# Editing a minibinder against a viral histone-like protein

The binder covers a largely helical surface of its target, a viral histone-like protein from Bacteroidota, along with adjoining loops and a short strand. The target sequence may represent a single domain, and the binder is a helical minibinder of 81 residues. All structures and effects on binding are computed estimates, presumably reasonable but not measured.

Target sequence: MIKYVIQAKKNPLKKNEIKYYPQMAPTTPMSLAQIVKRVEKRSTVSSADVKAVLDALQYEVMEVLENGNTVRLGDLGSFRLTMKSQGAPTAAEAKKKGAQLIKQVNVQFTKSTTMRDTLDARLLEFVPQEDIVNATDGKKPKPEEHSDPDIDENFHP

Starting binder sequence: SSLLALYQLILLLVDVFMSAGGAEILRKFKEAFESMIKNNASEEAIISFLRNAASDEKFSKRFRRTMKKIADNMEKRLKAQ

The two are predicted to dock like this:
């Protein structure tokens, strides 16, 4: 079940219009160490063996990306690099300047078909967080009553 | 029962290597490894299979190094039992 909280947001185009939206409830991330322990509990394999393979996996994903290749992780999806670049006035000047025109490299994730079909709002179960009453009674830490309701103090991972 | 989770992680790692190229030799490796798992190969047989790949120059240096490290860790755990 996916927990959500209700958050007030101002309409940036209409002063004084406030709407209320479900948002992801705050969570504690599951660490790699916790994932390793879950894998270990499903088997008699030591966490050292699991960690060695996961370390190799992380390394090889990075190596594949650093060579400009797409990494396919099966039902998890794929990762690739994209770039942002400056334009040159001619193809000849673009070729002459080459990599100097590349300003930024980004990592893009593409969901697998399995992930897309499984992680769908029509199929997932959503519940209000049990602390909804406490959240409506519970003031944000410290005086933010005059603050813009768009401040999301608890949704950042 | 329970080295299956480790073997599935190794198969995922092989898929990552296949993303970079050398798909023919790595696909054959993957098929052989899957067959060994399906036939309940011993851990010793799995370690030997990985070590053979680590010595086979048909595989990239990075792949060979990775297989050696995994085999070394598995052998160390096996001997500690």
């Amino acid at each position: 079940m996916i927990k959500y909280v209700i958050q007030a947001k101002k309409n940036p185009l209409k002063k004084n219009e406030i709407k209320y939206y479900p948002q992801m409830a705050p969570t504690t991330p599951m660490s790699l160490a916790q994932i390793v322990k879950r894998v270990e509990k499903r088997s008699t394999v030591s966490s050292a063996d699991v960690k060695a393979v996961l370390d190799a996996l992380q390394y090889e994903v990075m190596e594949v990306l650093e060579n400009g290749n797409t990494v396919r992780l099966g039902d998890l999806g794929s990762f690739r690099l994209t770039m942002k670049s400056q334009g040159a006035p001619t193809a000849a000047e673009a070729k002459k300047k080459g990599a100097q025109l590349i300003k930024q490299v980004n990592v893009q994730f593409t969901k697998s078909t399995t992930m897309r079909d499984t992680l769908d709002a029509r199929l997932l179960e959503f519940v209000p967080q049990e602390d909804i009453v406490n959240a409506t009674d519970g003031k944000k830490p410290k005086p933010e009553e005059h603050s813009d309701p768009d401040i999301d103090e608890n949704f950042h991972p | 029962s329970s080295l299956l989770a480790l073997y599935q992680l190794i198969l995922l790692l092989v898929d990552v290597f296949m993303s970079a190229g050398g798909a023919e030799i790595l696909r054959k490796f993957k098929e052989a490894f899957e067959s060994m798992i399906k036939n309940n190969a011993s851990e010793e047989a799995i370690i030997s299979f990985l070590r053979n790949a680590a010595s086979d120059e048909k595989f990239s240096k990075r792949f060979r190094r990775t297989m050696k490290k995994i085999a070394d860790n598995m052998e160390k755990r096996l001997k500690a039992q």

Each mutant is made from the baseline, meaning the best design so far, and is compared with it. Edits are always in the binder.

(1) D15N with M74W gives a predicted loss against the starting design. The first edit removes a negative charge from helix 1, and the second replaces a flexible side chain in helix 4 with a bulky aromatic one. Neither design can be placed on the target with confidence, so contacts cannot explain the difference. The starting design remains the baseline.

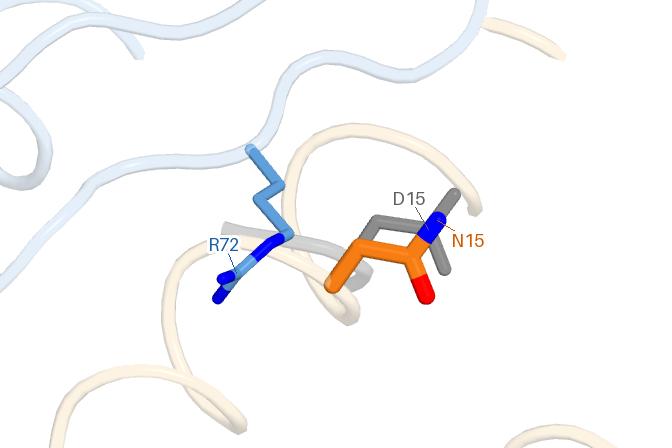
The binder edit D15N is shown with target R72, with the old side chain in gray, the new one in orange and the target residue in blue. Dashes in these pictures mark polar contacts in a single prediction; some don't hold up in repeat predictions, and the text doesn't count them.

(2) The mutant carrying L3D and M74R is inferior by the score. Two hydrophobic side chains become charged, an acid in the N-terminal loop and a base in helix 4. The binder's position is uncertain before and after, so no partner can be assigned to either charge, and the baseline stands.

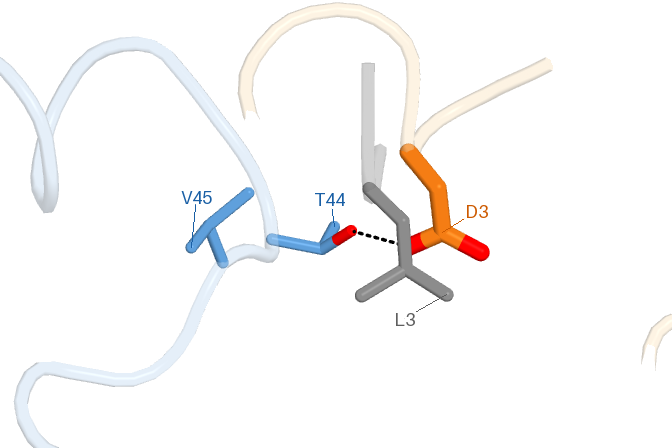
The binder edit L3D is shown with target T44 and V45.

(3) L6K and L13V together produce a predicted loss and are not kept. Both reduce the hydrophobic surface of helix 1, one by introducing a charge and the other by shortening the side chain. Valine also favors a helix less than leucine does, although without a reliable complex these are only possible causes.

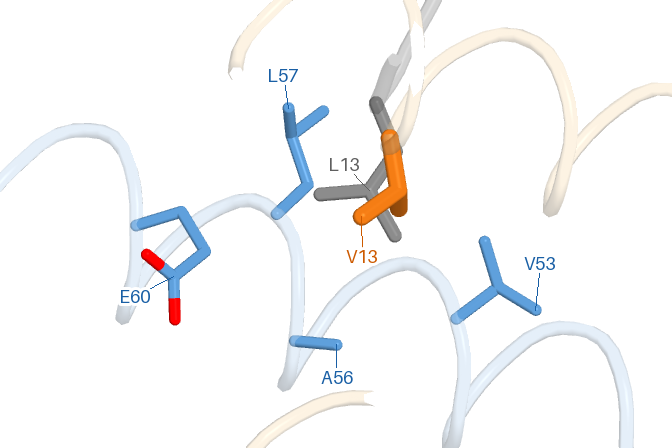
L13V on the binder appears with target V53, A56, L57 and E60.

(4) With S2Q and A20L, the design is inferior to the baseline by the score. The edits enlarge a polar residue in the N-terminal loop and a nonpolar one in helix 1. The added bulk yields no well-defined binding mode, and the cause of the decline is unclear.

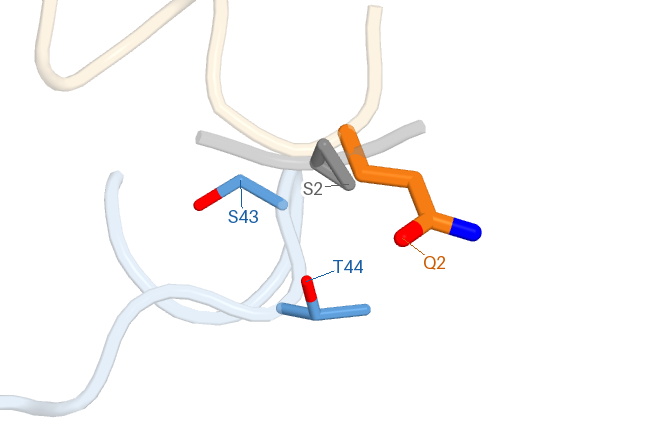
The binder edit S2Q is drawn with target S43 and T44.

(5) L13Y paired with S19E also brings a predicted loss. Helix 1 receives an aromatic ring in place of a leucine and a negative charge in place of a small hydroxyl group. Docking remains uncertain, so neither change can be tied to a target residue, and both are dropped.

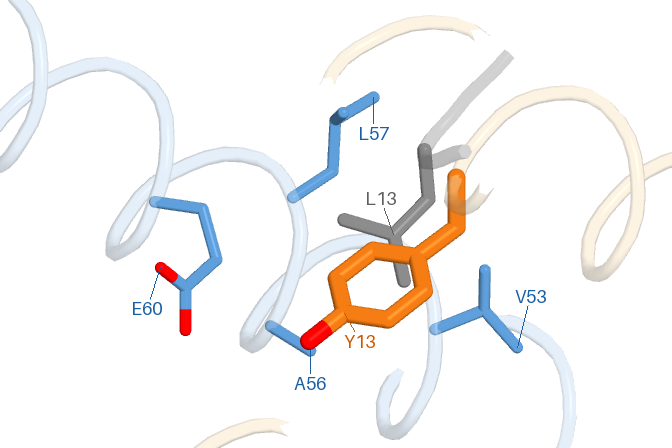
L13Y on the binder is shown with target V53, A56, L57 and E60.

(6) L9P and A20V, both in helix 1, make a mutant that is inferior by the score. Proline lacks the backbone amide hydrogen that a helix uses for hydrogen bonding, and valine branches close to the backbone. A less stable helix is a plausible cause, though there are no dependable contacts to examine. The starting design is still the baseline.

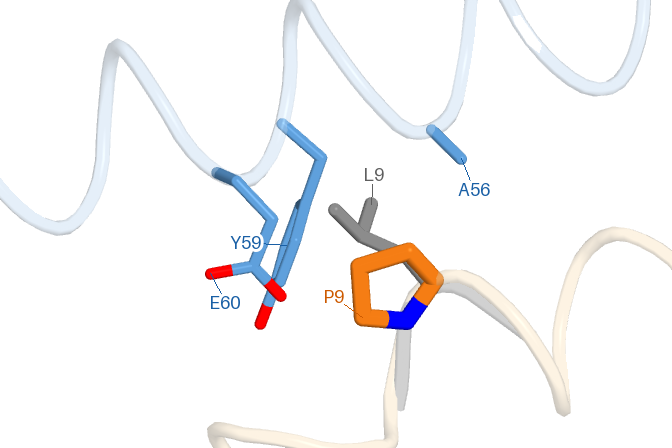
L9P is shown with target A56, Y59 and E60, with the old binder superimposed on the new pose.

(7) L6Y with R77H gives a predicted gain, and the mutant becomes the baseline. The binder, previously without a settled position, now docks in a defined way. Its Y6 lies against target V45, D49, V50 and V53, a mostly nonpolar patch that suits a broad ring with a polar tip. In helix 4, binder H77 rests against target T44 and V45 and hydrogen bonds to both the backbone and the side chain of T44. The pair may anchor two helices to the same region of the target, but their separate contributions are unknown.

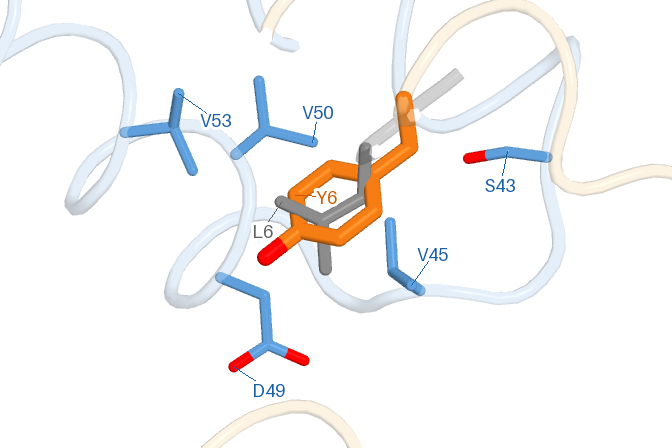
The binder edit L6Y appears with target S43, V45, D49, V50 and V53.

(8) Combining L9E and I70K causes a large predicted loss. In the baseline, binder L9 contacts target V53 and L54, while binder I70 reaches V53 from helix 4. The mutant no longer docks reliably and is discarded. Burying a charge against aliphatic side chains strips away its water without supplying a partner, which probably explains the result.

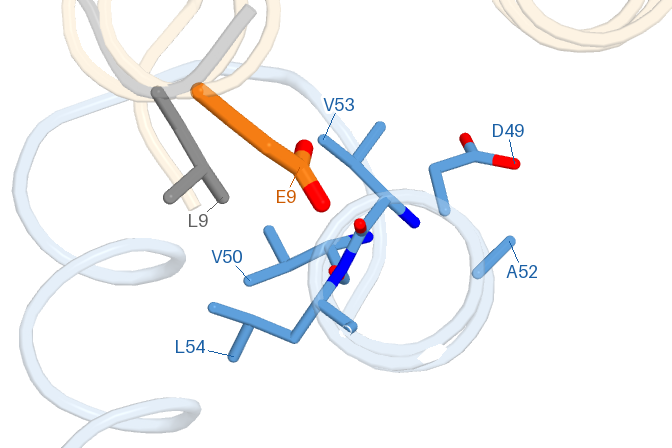
L9E is drawn with target D49, V50, A52, V53 and L54, with the mutant overlaid on the baseline pose.

(9) The Y6L and R62E mutant is inferior by the score. It gives up the ring that covers target V45, D49, V50 and V53. It also replaces the arginine that forms a salt bridge to target E60 with an acid that could repel it. Either change might account for the binder's uncertain placement, and the baseline keeps Y6 and R62.

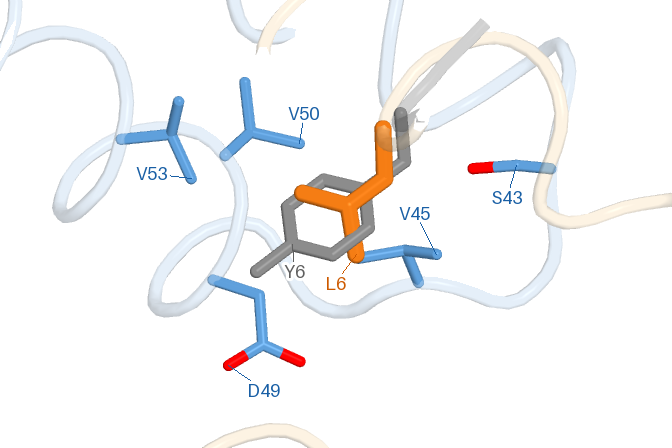
Y6L on the binder is shown with target S43, V45, D49, V50 and V53.

(10) S2L and L9I lead to a large predicted loss, with no trustworthy complex. Binder S2 forms a backbone-to-backbone hydrogen bond with target T44, which leucine could in principle retain. Isoleucine at position 9 stays hydrophobic but branches earlier, and may fit target V53 and L54 less well. The contacts do not fully explain so large an effect, and neither edit is kept.

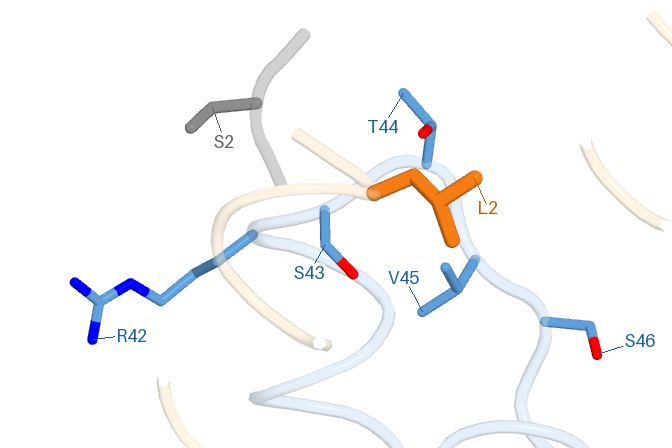
S2L appears with target R42 through S46, with the mutant superimposed on the baseline pose.

(11) V16I with F17L is far inferior by the score. Binder V16 sits among target L57, E60, V61 and V71, and the neighboring F17 lies against target E60. Both edits preserve hydrophobic character, yet the defined binding mode disappears. Shape may therefore matter here, with isoleucine crowding its site or leucine covering less than the ring does. The baseline is unchanged.

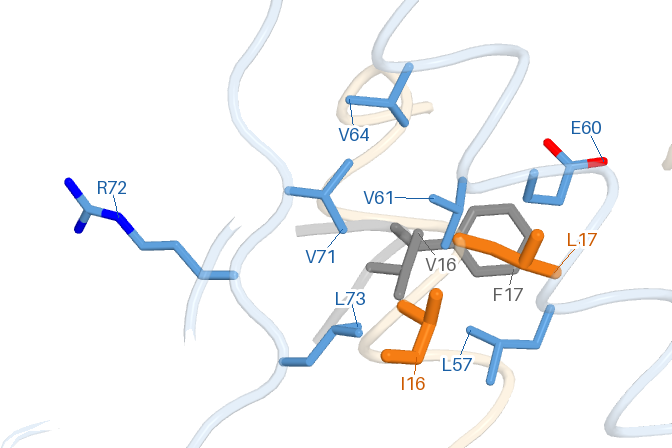
The binder edits V16I and F17L are shown with target L57, E60, V61, V64, V71, R72 and L73.

(12) For I25P plus N73V, the result is a large predicted loss, and the mutant is set aside. Binder I25, in helix 2, has no consistent contact with the target, and binder N73 only grazes target D49 and A52. Direct contacts thus say little about why docking becomes unreliable. Proline may distort helix 2 and the fold behind the interface, but this mutant alone cannot separate the edits.

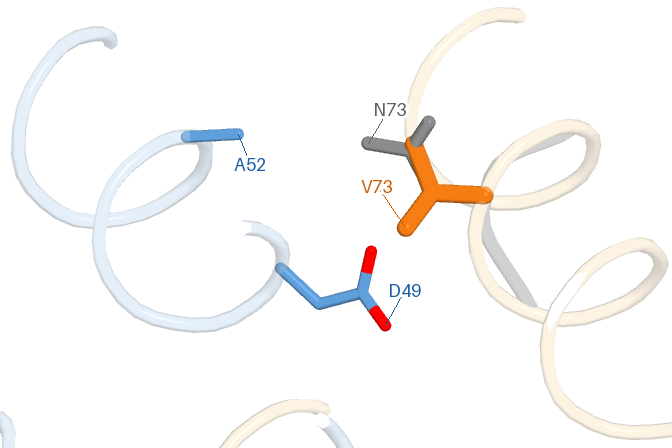
N73V is drawn with target D49 and A52, with the mutant overlaid on the baseline pose.

(13) L9M and A20Q leave the design inferior by the score. Methionine replaces the branched leucine against target V53 and L54 with a more flexible chain, while glutamine adds polar bulk where binder A20 just brushes target V64. Either could loosen the fit of helix 1. The mutant's position is uncertain, and the baseline holds.

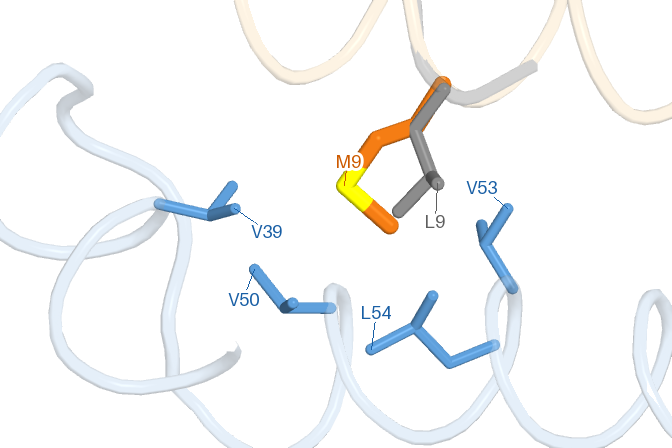
L9M on the binder appears with target V39, V50, V53 and L54.

(14) A20V together with I70W produces a large predicted loss. Both side chains grow, one at the faint contact with target V64 and the other where binder I70 meets target V53. Tryptophan may be too large for that space, although the mutant offers no reliable complex in which to confirm a clash. Neither edit is carried forward.

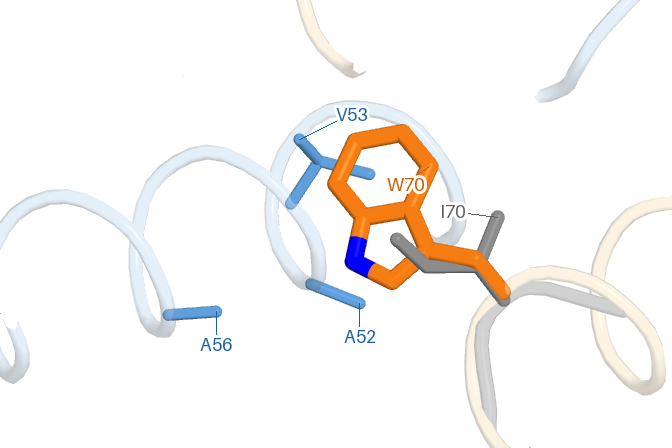
I70W is shown with target A52, V53 and A56, with the mutant superimposed on the baseline pose.

(15) The mutant with V16Y and H77K is far inferior by the score and is dropped. Tyrosine needs much more room than the valine lodged among target L57, E60, V61 and V71. Lysine, long and flexible, may not reproduce the histidine's hydrogen bonds to target T44 or its fit against V45. Disturbing either end of the interface could explain why the binder has no clear placement.

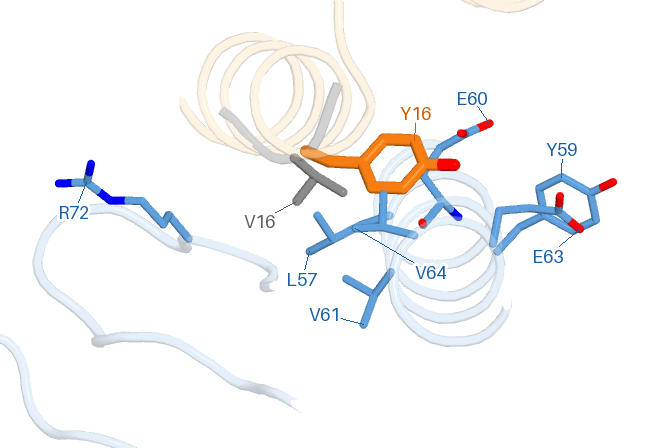
V16Y appears with target L57, Y59, E60, V61, E63, V64 and R72, with the mutant overlaid on the baseline pose.

(16) L9F with L13N results in a large predicted loss. In the baseline, binder L9 meets target V53 and L54, and binder L13, one turn along, meets target A56, L57 and E60. The edits put a rigid ring and a short polar amide into this hydrophobic stripe, probably spoiling its fit. Docking is no longer dependable, and both leucines are retained.

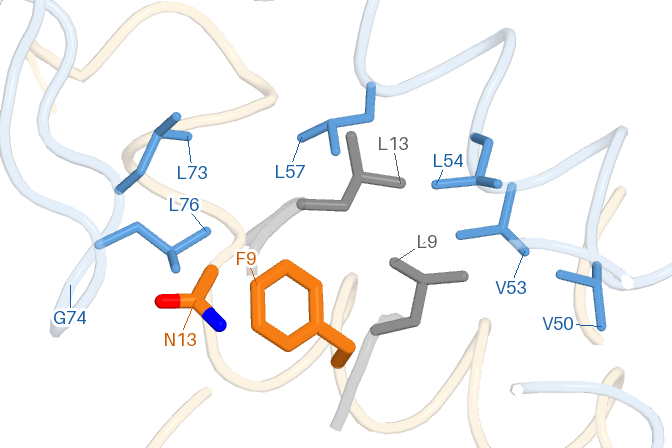
L9F and L13N are drawn with target V50, V53, L54, L57, L73, G74 and L76, with the mutant superimposed on the baseline pose.

(17) L3D and M74R, applied to the present baseline, give a large predicted gain and are carried forward. Binder L3 simply rests against target T44, whereas D3 contacts S43 and T44 and hydrogen bonds to the backbone and side chain of T44. Binder M74 has no persistent contact, whereas R74 lies on target V45 and forms a salt bridge with D49. Binder H77 gains contact with target S46 while losing its packing and side-chain hydrogen bond with T44. The same edits give a predicted loss in mutant 2, which suggests that these charges help only once the Y6 and H77 pair has positioned the binder.

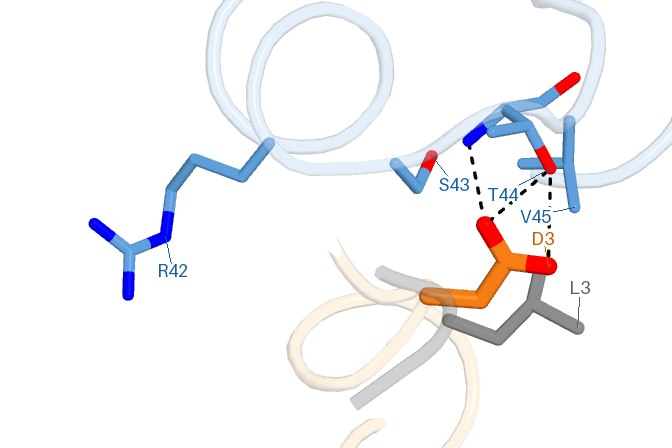
The binder edit L3D is shown with target R42, S43, T44 and V45.

(18) E43P with N73V is superior by the score and becomes the baseline. Binder N73 only skims target A48, D49 and A52, but V73 settles against them, plausibly because its methyl groups suit the alanines. In helix 3, binder E43 has no stable contact, and P43 lightly touches target T44. The contacts point toward valine, though the edits are not tested separately. Its presence here also suggests that I25P drives the loss in mutant 12, although the baselines differ.

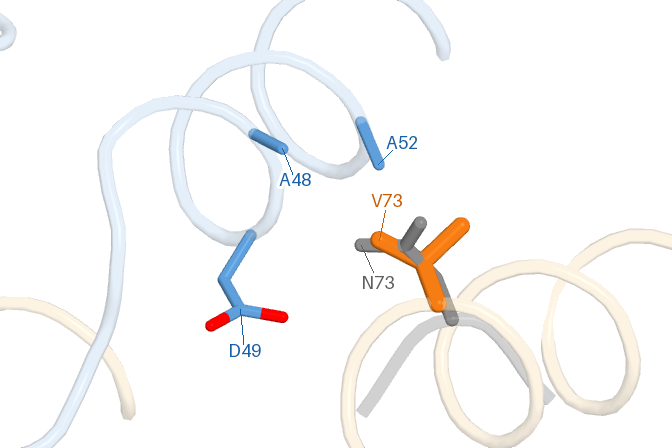
N73V on the binder appears with target A48, D49 and A52.

Mutant 18 is the best design overall. It carries L3D, L6Y, E43P, N73V, M74R and R77H, is far superior to the start by the score, and has a confidently predicted interface.

Final binder sequence: SSDLAYYQLILLLVDVFMSAGGAEILRKFKEAFESMIKNNASPEAIISFLRNAASDEKFSKRFRRTMKKIADVREKHLKAQ

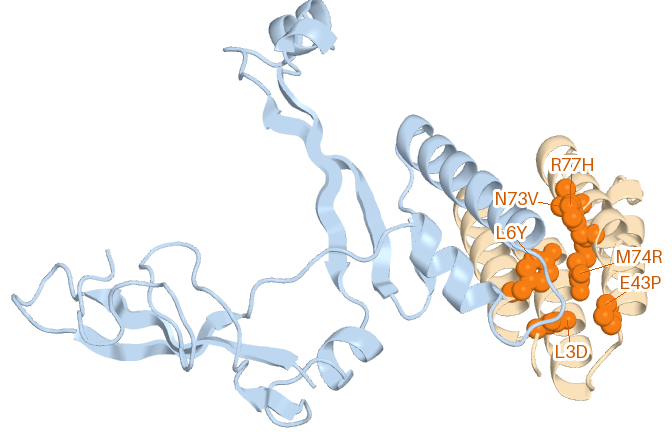
The whole final complex is shown with the target in pale blue, the binder in pale orange and the side chains that differ from the start as orange spheres.

Against this target, the predictions favor a closely fitted hydrophobic face on binder helix 1. Aromatic Y6 covers target V45, D49, V50 and V53, while binder A5 and L9 meet target V39, with L9 also on L54. Binder L12, L13 and V16 gather around target L57, and binder F17 lies on target E60. Aliphatic side chains of modest size complete the face, with binder I10 and I70 on target V53 and binder V73 on target A48 and A52.

At the edges, the predictions favor polar side chains with specific partners. Binder D3, R74 and Q81 hydrogen bond to target T44, R74 pairs with target D49, and binder H77 rests on target S46 and A48. At the far end, binder S19 bonds to the backbone of target R72. The charges at positions 3 and 74 bring a predicted gain only in the design that already docks.

The predictions argue against charges at binder positions 9 and 70, bulky rings at 16 and 70, and proline at 9 or 25. Every mutant that replaces L9, L13, V16, A20 or I70 shows a predicted loss, even when the change is conservative. Because the edits come in pairs, these cautions are inferences, but they favor preserving the shape of the hydrophobic face and building polar contacts around target T44 and D49.